Reshaping a minibinder for a halobacterial GYD domain protein

The surface covered by this binder joins a short helix to the neighbouring strands and loops of a GYD domain-containing protein from Halobacteria. It offers a mixture of hydrophobic side chains, exposed backbone groups and a few charges. The binder, 63 residues long, lay across it with two helices.

Target sequence: MPTYVTLWNFTPEGAKTVQDSPSNLDRVADRFQELGGELREYYLLMGQYDSVSICDFPDDQTAAQAVLSVLEEGNATAETLRGFTGEEFAKMVDDMA

Starting binder: SPEEGLSPEEIDELARLQKLVYFEKAAQYGDEMSDEEVMAFRERAEQMTLEEARAFLAELRAQ

In silico complex, binder last:
Amino acid sequence: MPTYVTLWNFTPEGAKTVQDSPSNLDRVADRFQELGGELREYYLLMGQYDSVSICDFPDDQTAAQAVLSVLEEGNATAETLRGFTGEEFAKMVDDMA
Amino acid sequence: SPEEGLSPEEIDELARLQKLVYFEKAAQYGDEMSDEEVMAFRERAEQMTLEEARAFLAELRAQ
């Protein structure tokens, strides 16, 4: 199943309600499962991003739908990257000329 | 740099306090701040030294 890495920043509104974020994360994880995906890992970060999620979704359209459902709440912005596992990367290297 | 001269434990504490200062400031005072001021404070918190972060957090909690 394709891997998607999302880097999140709280909006000013999201930062004001940060006490709700753990409960919101549980609800988001459930929603992602309902879409046929999975929230595998989540980290609060230091630096220019506030958090990162590692997710699996069946395709790009589902991943986009999942991220948009979070953005609609107005508490975070997102930068989503299609990821490849280290094993997938090794296979790409094996195919190089 | 705020991490200069700190032990590994102090670096971890600094990281935690910088985020906590940002979250507590936004949660307590964000309604009195413009969006730009909230985001500027996020950057300011990330540049605090351990002593500054401790002092700022103590001040926030005294209110």

All structures and outcomes here were computed, with each verdict resting on a predicted model of the complex and none on a laboratory measurement.

In the starting model, the binder's first helix placed Lys19 by target Leu45 and Asp50, Phe23 against target Phe10, Val18 and Leu44, and Tyr22 and Ala26 against target Ala15. The second helix covered target Pro12 with Asp35, Val38 and Met39, while its Arg42 reached target Asn9, Gly47, Gln48 and Asp50. A script chose the edits. Each variant was built on, and compared with, the best design so far, called the current lead.

Variant 1. With p.Tyr22Trp, the binder came out ahead of the starting design in the prediction. The tyrosine had rested only on target Ala15, whereas the tryptophan also reached target Phe10 and Asp50. Its larger, two-ring side chain probably covered more of this partly hydrophobic patch. Elsewhere, binder Glu46 gained a hydrogen bond to the backbone of target Gly47, and binder Arg42 lost one to target Asn9. Trp22 was carried forward.

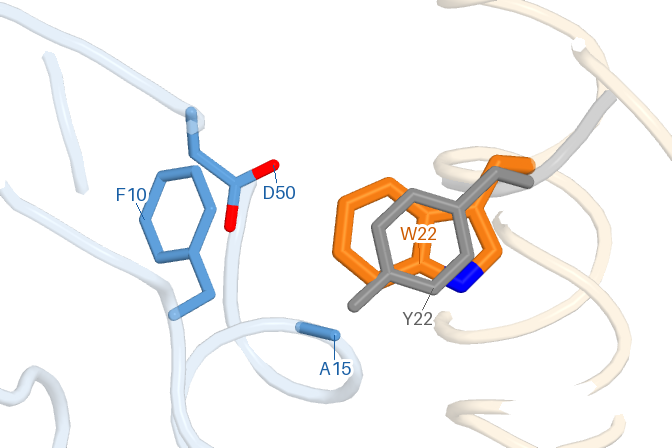
Close-up of p.Tyr22Trp, with the old side chain in gray, the new one in orange and target Phe10, Ala15 and Asp50 in blue. Throughout, dashed lines are the polar contacts of just the one model drawn; only those that persist from model to model count as bonds in the text.

Variant 2. The combination p.Ala15Gly + p.Gln18Ile + p.Ala26Arg came out behind the current lead. Binder Ala15 and Gln18 had leaned on target Met46, and binder Ala26 on target Ala15. The variant could not be placed reliably, so its new contacts were unknown. A long arginine may have been hard to fit where an alanine sat against the target helix, but the three edits could not be separated.

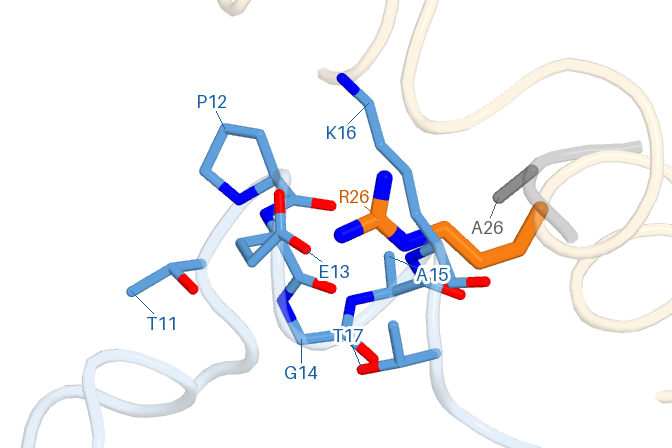
The p.Ala26Arg edit, laid onto the earlier design's pose, beside target residues Thr11 to Thr17.

Variant 3. The prediction put p.Ala27Val ahead. The alanine had only grazed target Ala15, Lys16 and Gln19, while the valine settled against Gln19, suggesting that two extra methyl groups bridged a small gap. Binder Asp31 picked up a salt bridge to target Lys16, as seen in the starting model, and the backbone of binder Gly30 lost its hydrogen bond to that lysine. Val27 joined the current lead.

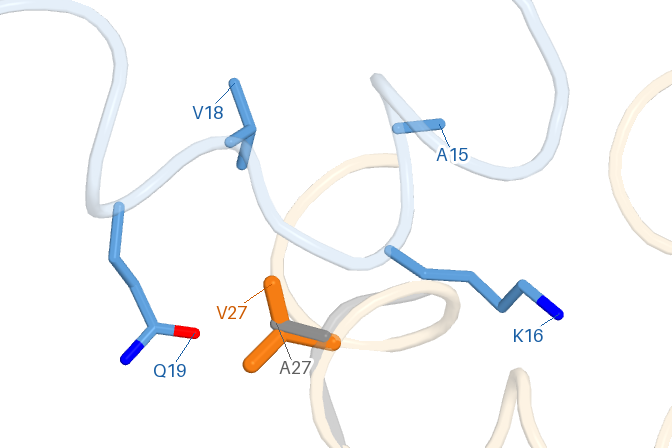
The p.Ala27Val edit with target Ala15, Lys16, Val18 and Gln19.

Variant 4. Next, p.Val38Ile came out ahead in the prediction. On the binder's second helix, the valine had been at the edge of contact with target Pro12 and Ala15. Isoleucine, one carbon larger, made firm contact with target Pro12 and Lys16. A proline ring and the stem of a lysine both offer nonpolar surface, which the extra reach probably put to use. The edit was kept.

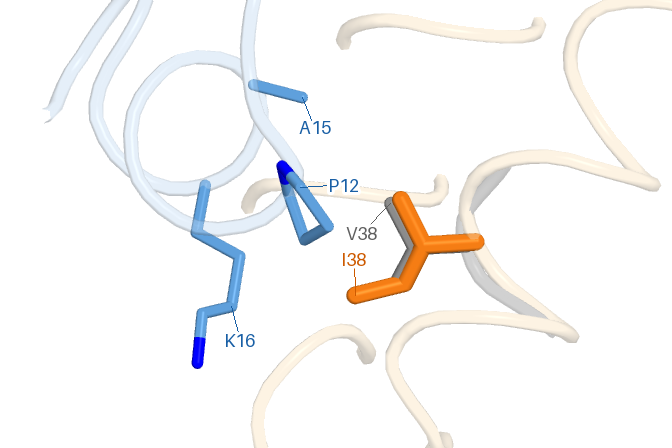
The p.Val38Ile edit beside target Pro12, Ala15 and Lys16.

Variant 5. Together, p.Gln18Ile + p.Val27Tyr + p.Arg42Leu came out far behind. In the current lead, binder Gln18 brushed target Met46, Val27 lay on target Gln19, and Arg42 formed a salt bridge with target Asp50 and a hydrogen bond to the Gly47 backbone. No dependable model of the new complex emerged. Leucine can make neither of the arginine's polar bonds, a plausible cost, though the bulky tyrosine or the isoleucine could also have contributed.

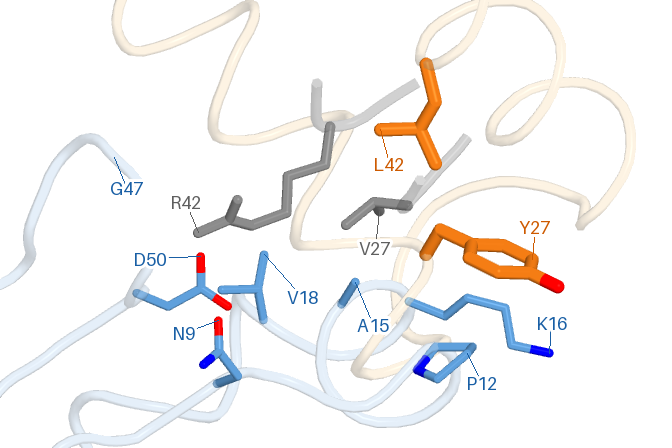
The p.Arg42Leu and p.Val27Tyr edits, laid onto the earlier design's pose, with target residues including Ala15, Lys16, Gly47 and Asp50.

Variant 6. For p.Ala15Val + p.Phe23Asn + p.Glu46Asp, the prediction came out far behind the current lead. Binder Phe23 had nestled among target Phe10, Val18 and Leu44, binder Ala15 had touched target Met46, and Glu46 had met target Met46 and Gly47. The variant's position on the target was uncertain. A small, polar asparagine seems a poor substitute for an aromatic ring in that hydrophobic cluster, although it was not tested alone.

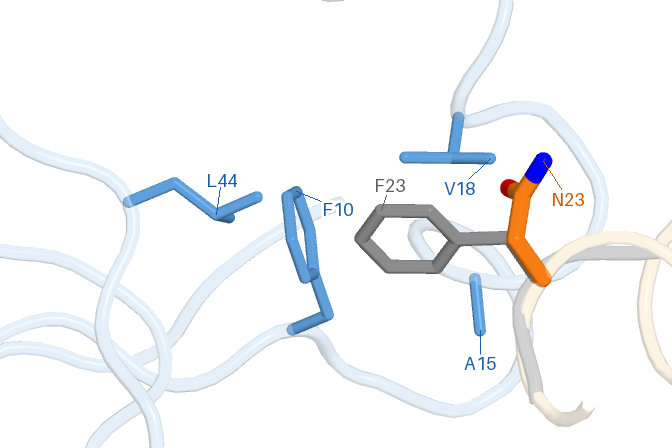
The p.Phe23Asn edit, laid onto the earlier design's pose, with target Phe10, Ala15, Val18 and Leu44.

Variant 7. The single edit p.Arg16Leu came out about level in the prediction. The binder's arginine had no lasting contact with the target, and the leucine merely skimmed target Met46. Binder Trp22 lost its contact with target Asp50, and Glu46 its hydrogen bond to the target Gly47 backbone. Position 16 appeared too peripheral for this change to matter by itself, and the current lead stayed as it was.

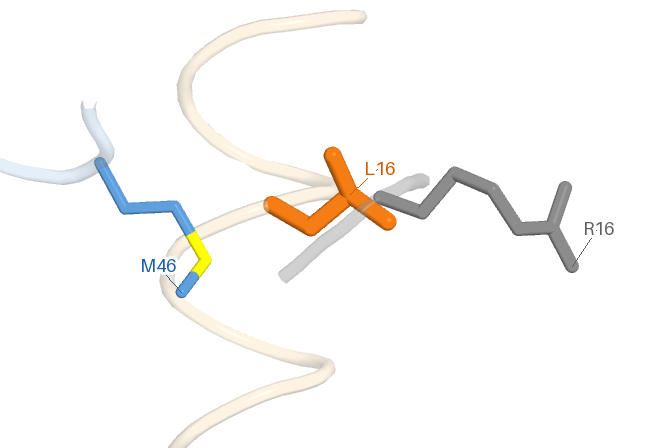
The p.Arg16Leu edit next to target Met46.

Variant 8. The prediction placed p.Phe23Met + p.Val27Leu + p.Ile38Ser far behind. All three binder residues had been packing against the target: Phe23 on Phe10, Val18 and Leu44, Val27 on Gln19, and Ile38 on Pro12 and Lys16. The new contacts could not be read with confidence. Methionine lacks the flat ring and serine offers little nonpolar surface, so packing may have suffered on both binder helices at once.

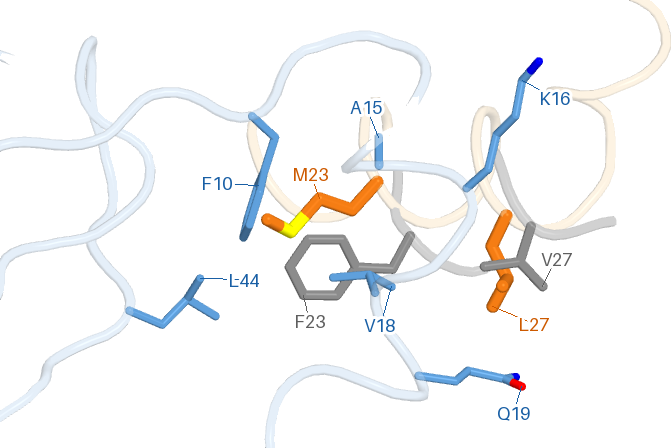
The p.Phe23Met and p.Val27Leu edits with target Phe10, Ala15, Lys16, Val18, Gln19 and Leu44.

Variant 9. With p.Lys19Gln + p.Trp22Arg + p.Glu46Lys, the design came out far behind. Binder Lys19 had lain along target Leu44 and Met46, bonding to the Leu45 backbone and pairing with Asp50. Binder Trp22 had covered target Phe10, Ala15 and Asp50, and Glu46 had sat against target Met46 and Gly47. The prediction found no convincing arrangement for the variant. Losing the lysine's charge or the tryptophan's ring could each have hurt, as could the charge reversal at position 46.

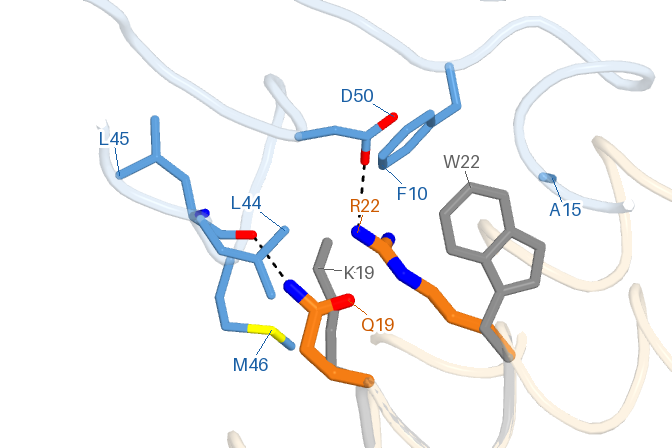
The p.Lys19Gln and p.Trp22Arg edits with target Phe10, Ala15, Leu44, Leu45, Met46 and Asp50.

Variant 10. On its own, p.Arg42Pro came out far behind in the prediction. The arginine had bonded to target Asp50 and the Gly47 backbone, and without it the binder had no reliable placement. Proline removes the positive charge and the hydrogen bond donors, and it also tends to disrupt a helix. This variant could not distinguish lost contacts from a distorted second helix.

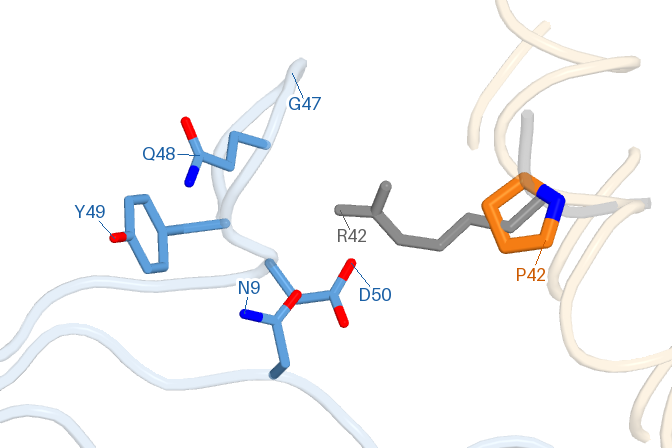
The p.Arg42Pro edit, laid onto the earlier design's pose, with target Asn9, Gly47, Gln48, Tyr49 and Asp50.

Variant 11. The edit p.Lys19Met left the design far behind in the prediction. Methionine preserved the lysine's packing on target Leu44 and Met46, but the salt bridge to target Asp50 and the hydrogen bond to the Leu45 backbone disappeared. Because the two side chains are similar in length, this was an informative comparison: the charged amino group appeared to be what the site needed.

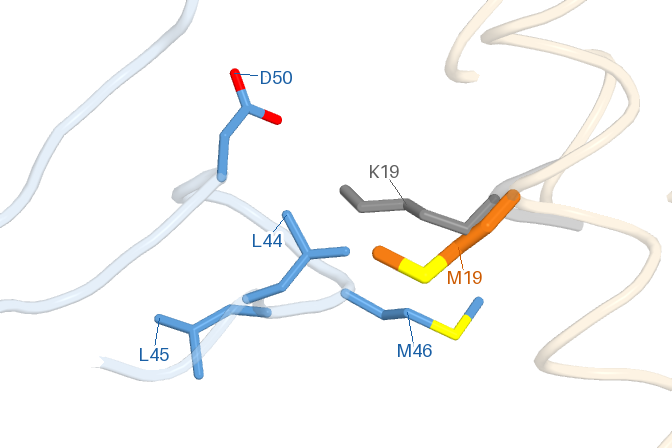
The p.Lys19Met edit with target Leu44, Leu45, Met46 and Asp50.

Variant 12. When p.Ala26Met was modelled, it came out far behind. Both the old and the new side chain rested on target Ala15, so the added bulk found no new partner, and binder Asp31 lost its salt bridge to target Lys16. The contacts alone hardly explained so large a drop. One possibility, also consistent with the arginine in variant 2, is that position 26 had room only for a small residue.

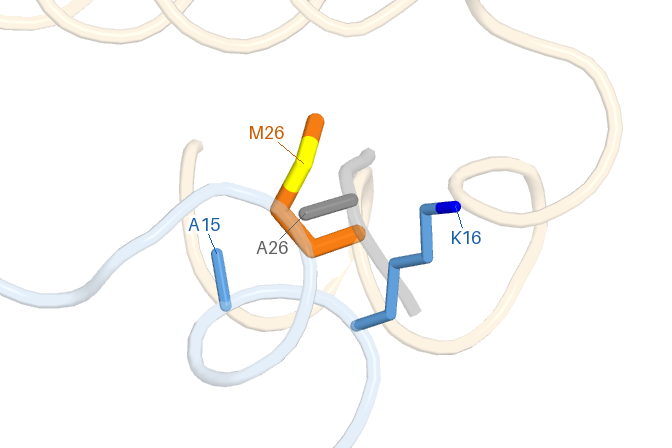
The p.Ala26Met edit beside target Ala15 and Lys16.

Variant 13. In the prediction, p.Trp22Ile came out far behind the current lead. The tryptophan had spanned target Phe10, Ala15 and Asp50, while the isoleucine variant yielded no trustworthy complex. Hydrophobic character alone was apparently insufficient. Taken with the original tyrosine and the arginine in variant 9, this suggested a preference for a broad aromatic face.

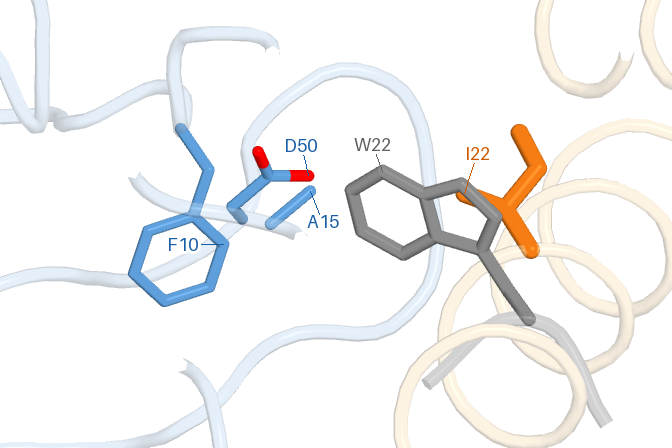
The p.Trp22Ile edit with target Phe10, Ala15 and Asp50.

Variant 14. The set p.Asp12Val + p.Ala15Lys + p.Arg16Leu came out ahead in the prediction. Of these three binder positions, only 15 had steadily touched target Met46, and now all three did. Binder Lys19 added hydrogen bonds to the backbone of target Gly47 and Tyr49 while losing contact with Leu44. Binder Trp22 moved off target Asp50, and Arg42 lost its bond to the Gly47 backbone. Better coverage of the methionine or the lysine's extra bonds may have helped. Leu16 alone had made no clear difference, and no single edit could take the credit. All three were carried forward.

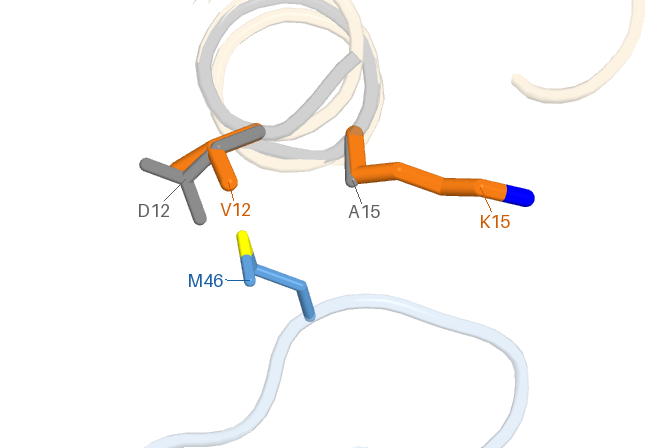
The p.Ala15Lys and p.Asp12Val edits beside target Met46, with the old binder laid onto the new pose.

Variant 15. The prediction for p.Val12Asp + p.Lys15Gly + p.Glu46Gln came out ahead of the current lead. Binder positions 12 and 15 retreated to glancing contact with target Met46, so close packing there was apparently dispensable. Binder Glu46 had lacked a steady partner in the current lead, whereas glutamine formed a hydrogen bond to the target Gly47 backbone. Its neutral amide, able to donate as well as accept, may suit that loop, though the edit was not isolated. Binder Ala26 gained contact with target Lys16, Arg42 bonded to target Asn9, and Val27 left target Gln19. This became the current lead, with position 12 back at its original aspartate.

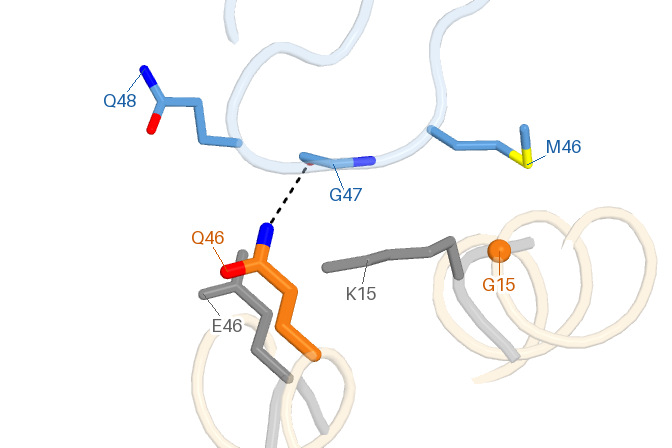
The p.Lys15Gly and p.Glu46Gln edits with target Met46, Gly47 and Gln48.

Variant 16. Combining p.Lys25Ala + p.Met39Val + p.Arg42Tyr put the design far behind in the prediction. Binder Lys25 had no regular target contact, Met39 lay on target Pro12, and Arg42 engaged target Asn9, Asp50 and the Gln48 backbone. How the variant would sit remained unresolved. Like leucine and proline before it, tyrosine could not supply the salt bridge, which made it a likely contributor, though the shorter valine may have mattered too.

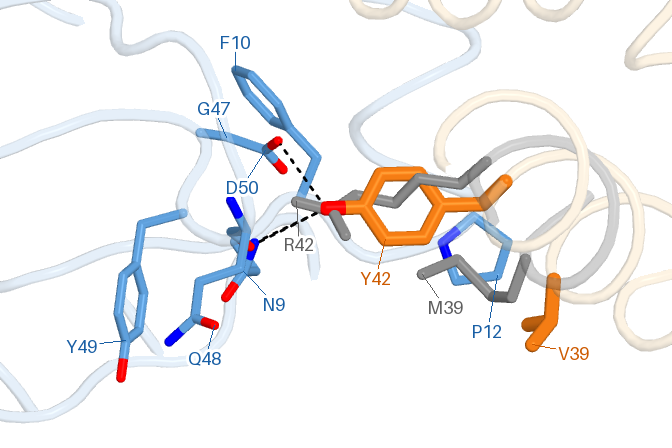
The p.Arg42Tyr and p.Met39Val edits with target residues including Asn9, Pro12, Gln48 and Asp50.

Variant 17. With p.Ile38Gly, the binder came out far behind. Isoleucine had pressed against target Pro12 and Lys16, while glycine scarcely reached Pro12. Binder Trp22 traded target Phe10 for Pro12, Ala26 lost target Lys16, and Asp35 lost Pro12. Removing the side chain probably left a gap that unsettled its neighbours, and glycine may also have loosened the helix.

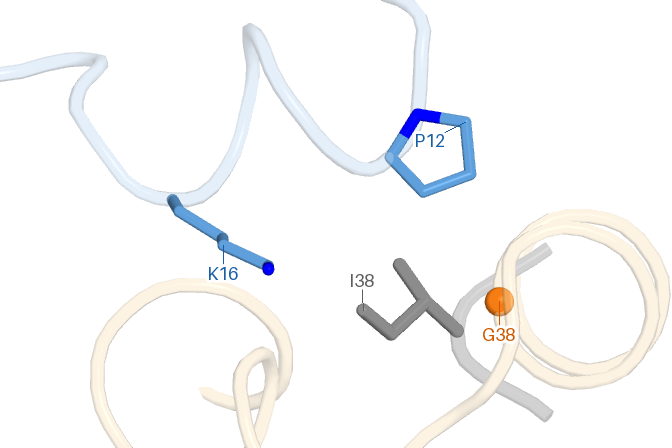
The p.Ile38Gly edit beside target Pro12 and Lys16.

Variant 18. The edit p.Met39Arg came out behind in the prediction. Arginine still lay on target Pro12, as methionine had, but binder Ala26 lost contact with target Lys16. The new charge gained no partner, and a proline ring probably suits a nonpolar neighbour better. The edit was not kept.

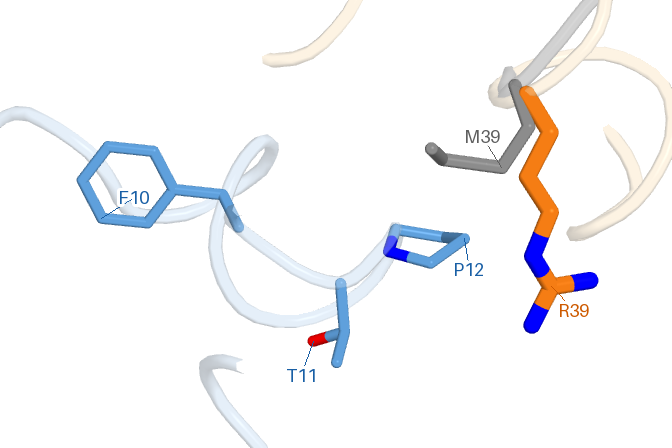
The p.Met39Arg edit with target Phe10, Thr11 and Pro12.

The best design overall was variant 15, which came out far ahead of the starting binder and had a confidently predicted interface. It differed from the start by p.Ala15Gly + p.Arg16Leu + p.Tyr22Trp + p.Ala27Val + p.Val38Ile + p.Glu46Gln.

Final binder: SPEEGLSPEEIDELGLLQKLVWFEKAVQYGDEMSDEEIMAFRERAQQMTLEEARAFLAELRAQ

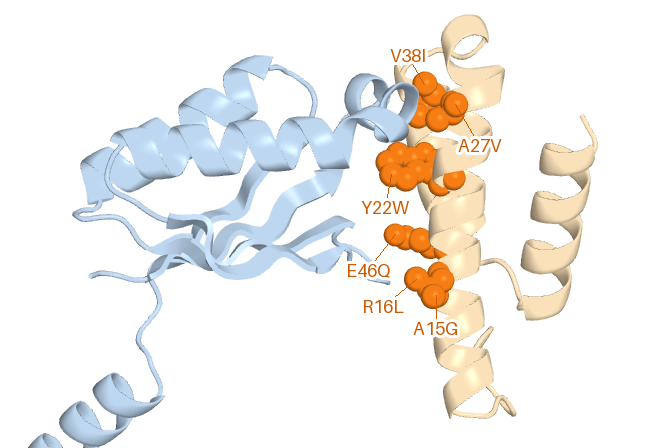
The whole final complex, with the target in pale blue, the binder in pale orange and the side chains that differ from the start as orange spheres.

For this target, the predictions favor two positive charges directed at Asp50 and the backbone of the adjoining loop. Binder Lys19 paired with target Asp50 and bonded to the Leu45, Gly47 and Tyr49 backbone, while binder Arg42 reached target Asp50, Asn9 and the Gln48 backbone. Beside them, the predictions favor two aromatic rings: tryptophan at binder position 22 over target Phe10 and Ala15, and phenylalanine at 23 against target Phe10, Val18 and Leu44, although Phe23 was only ever replaced alongside other edits.

Against the target helix, the favored binder residues were a small alanine at 26, isoleucine at 38 and methionine at 39, the last two covering target Pro12. Valine at 27 helped when introduced, though its contact did not persist. Binder Asp31 paired with target Lys16, and Gln46 offered a hydrogen bond to the target Gly47 backbone. Binder positions 12, 15 and 16, near target Met46, appeared more forgiving. The predictions argue against removing the charge at binder position 19 or 42, giving up the rings at 22 and 23, enlarging 26, emptying 38 or placing arginine at 39.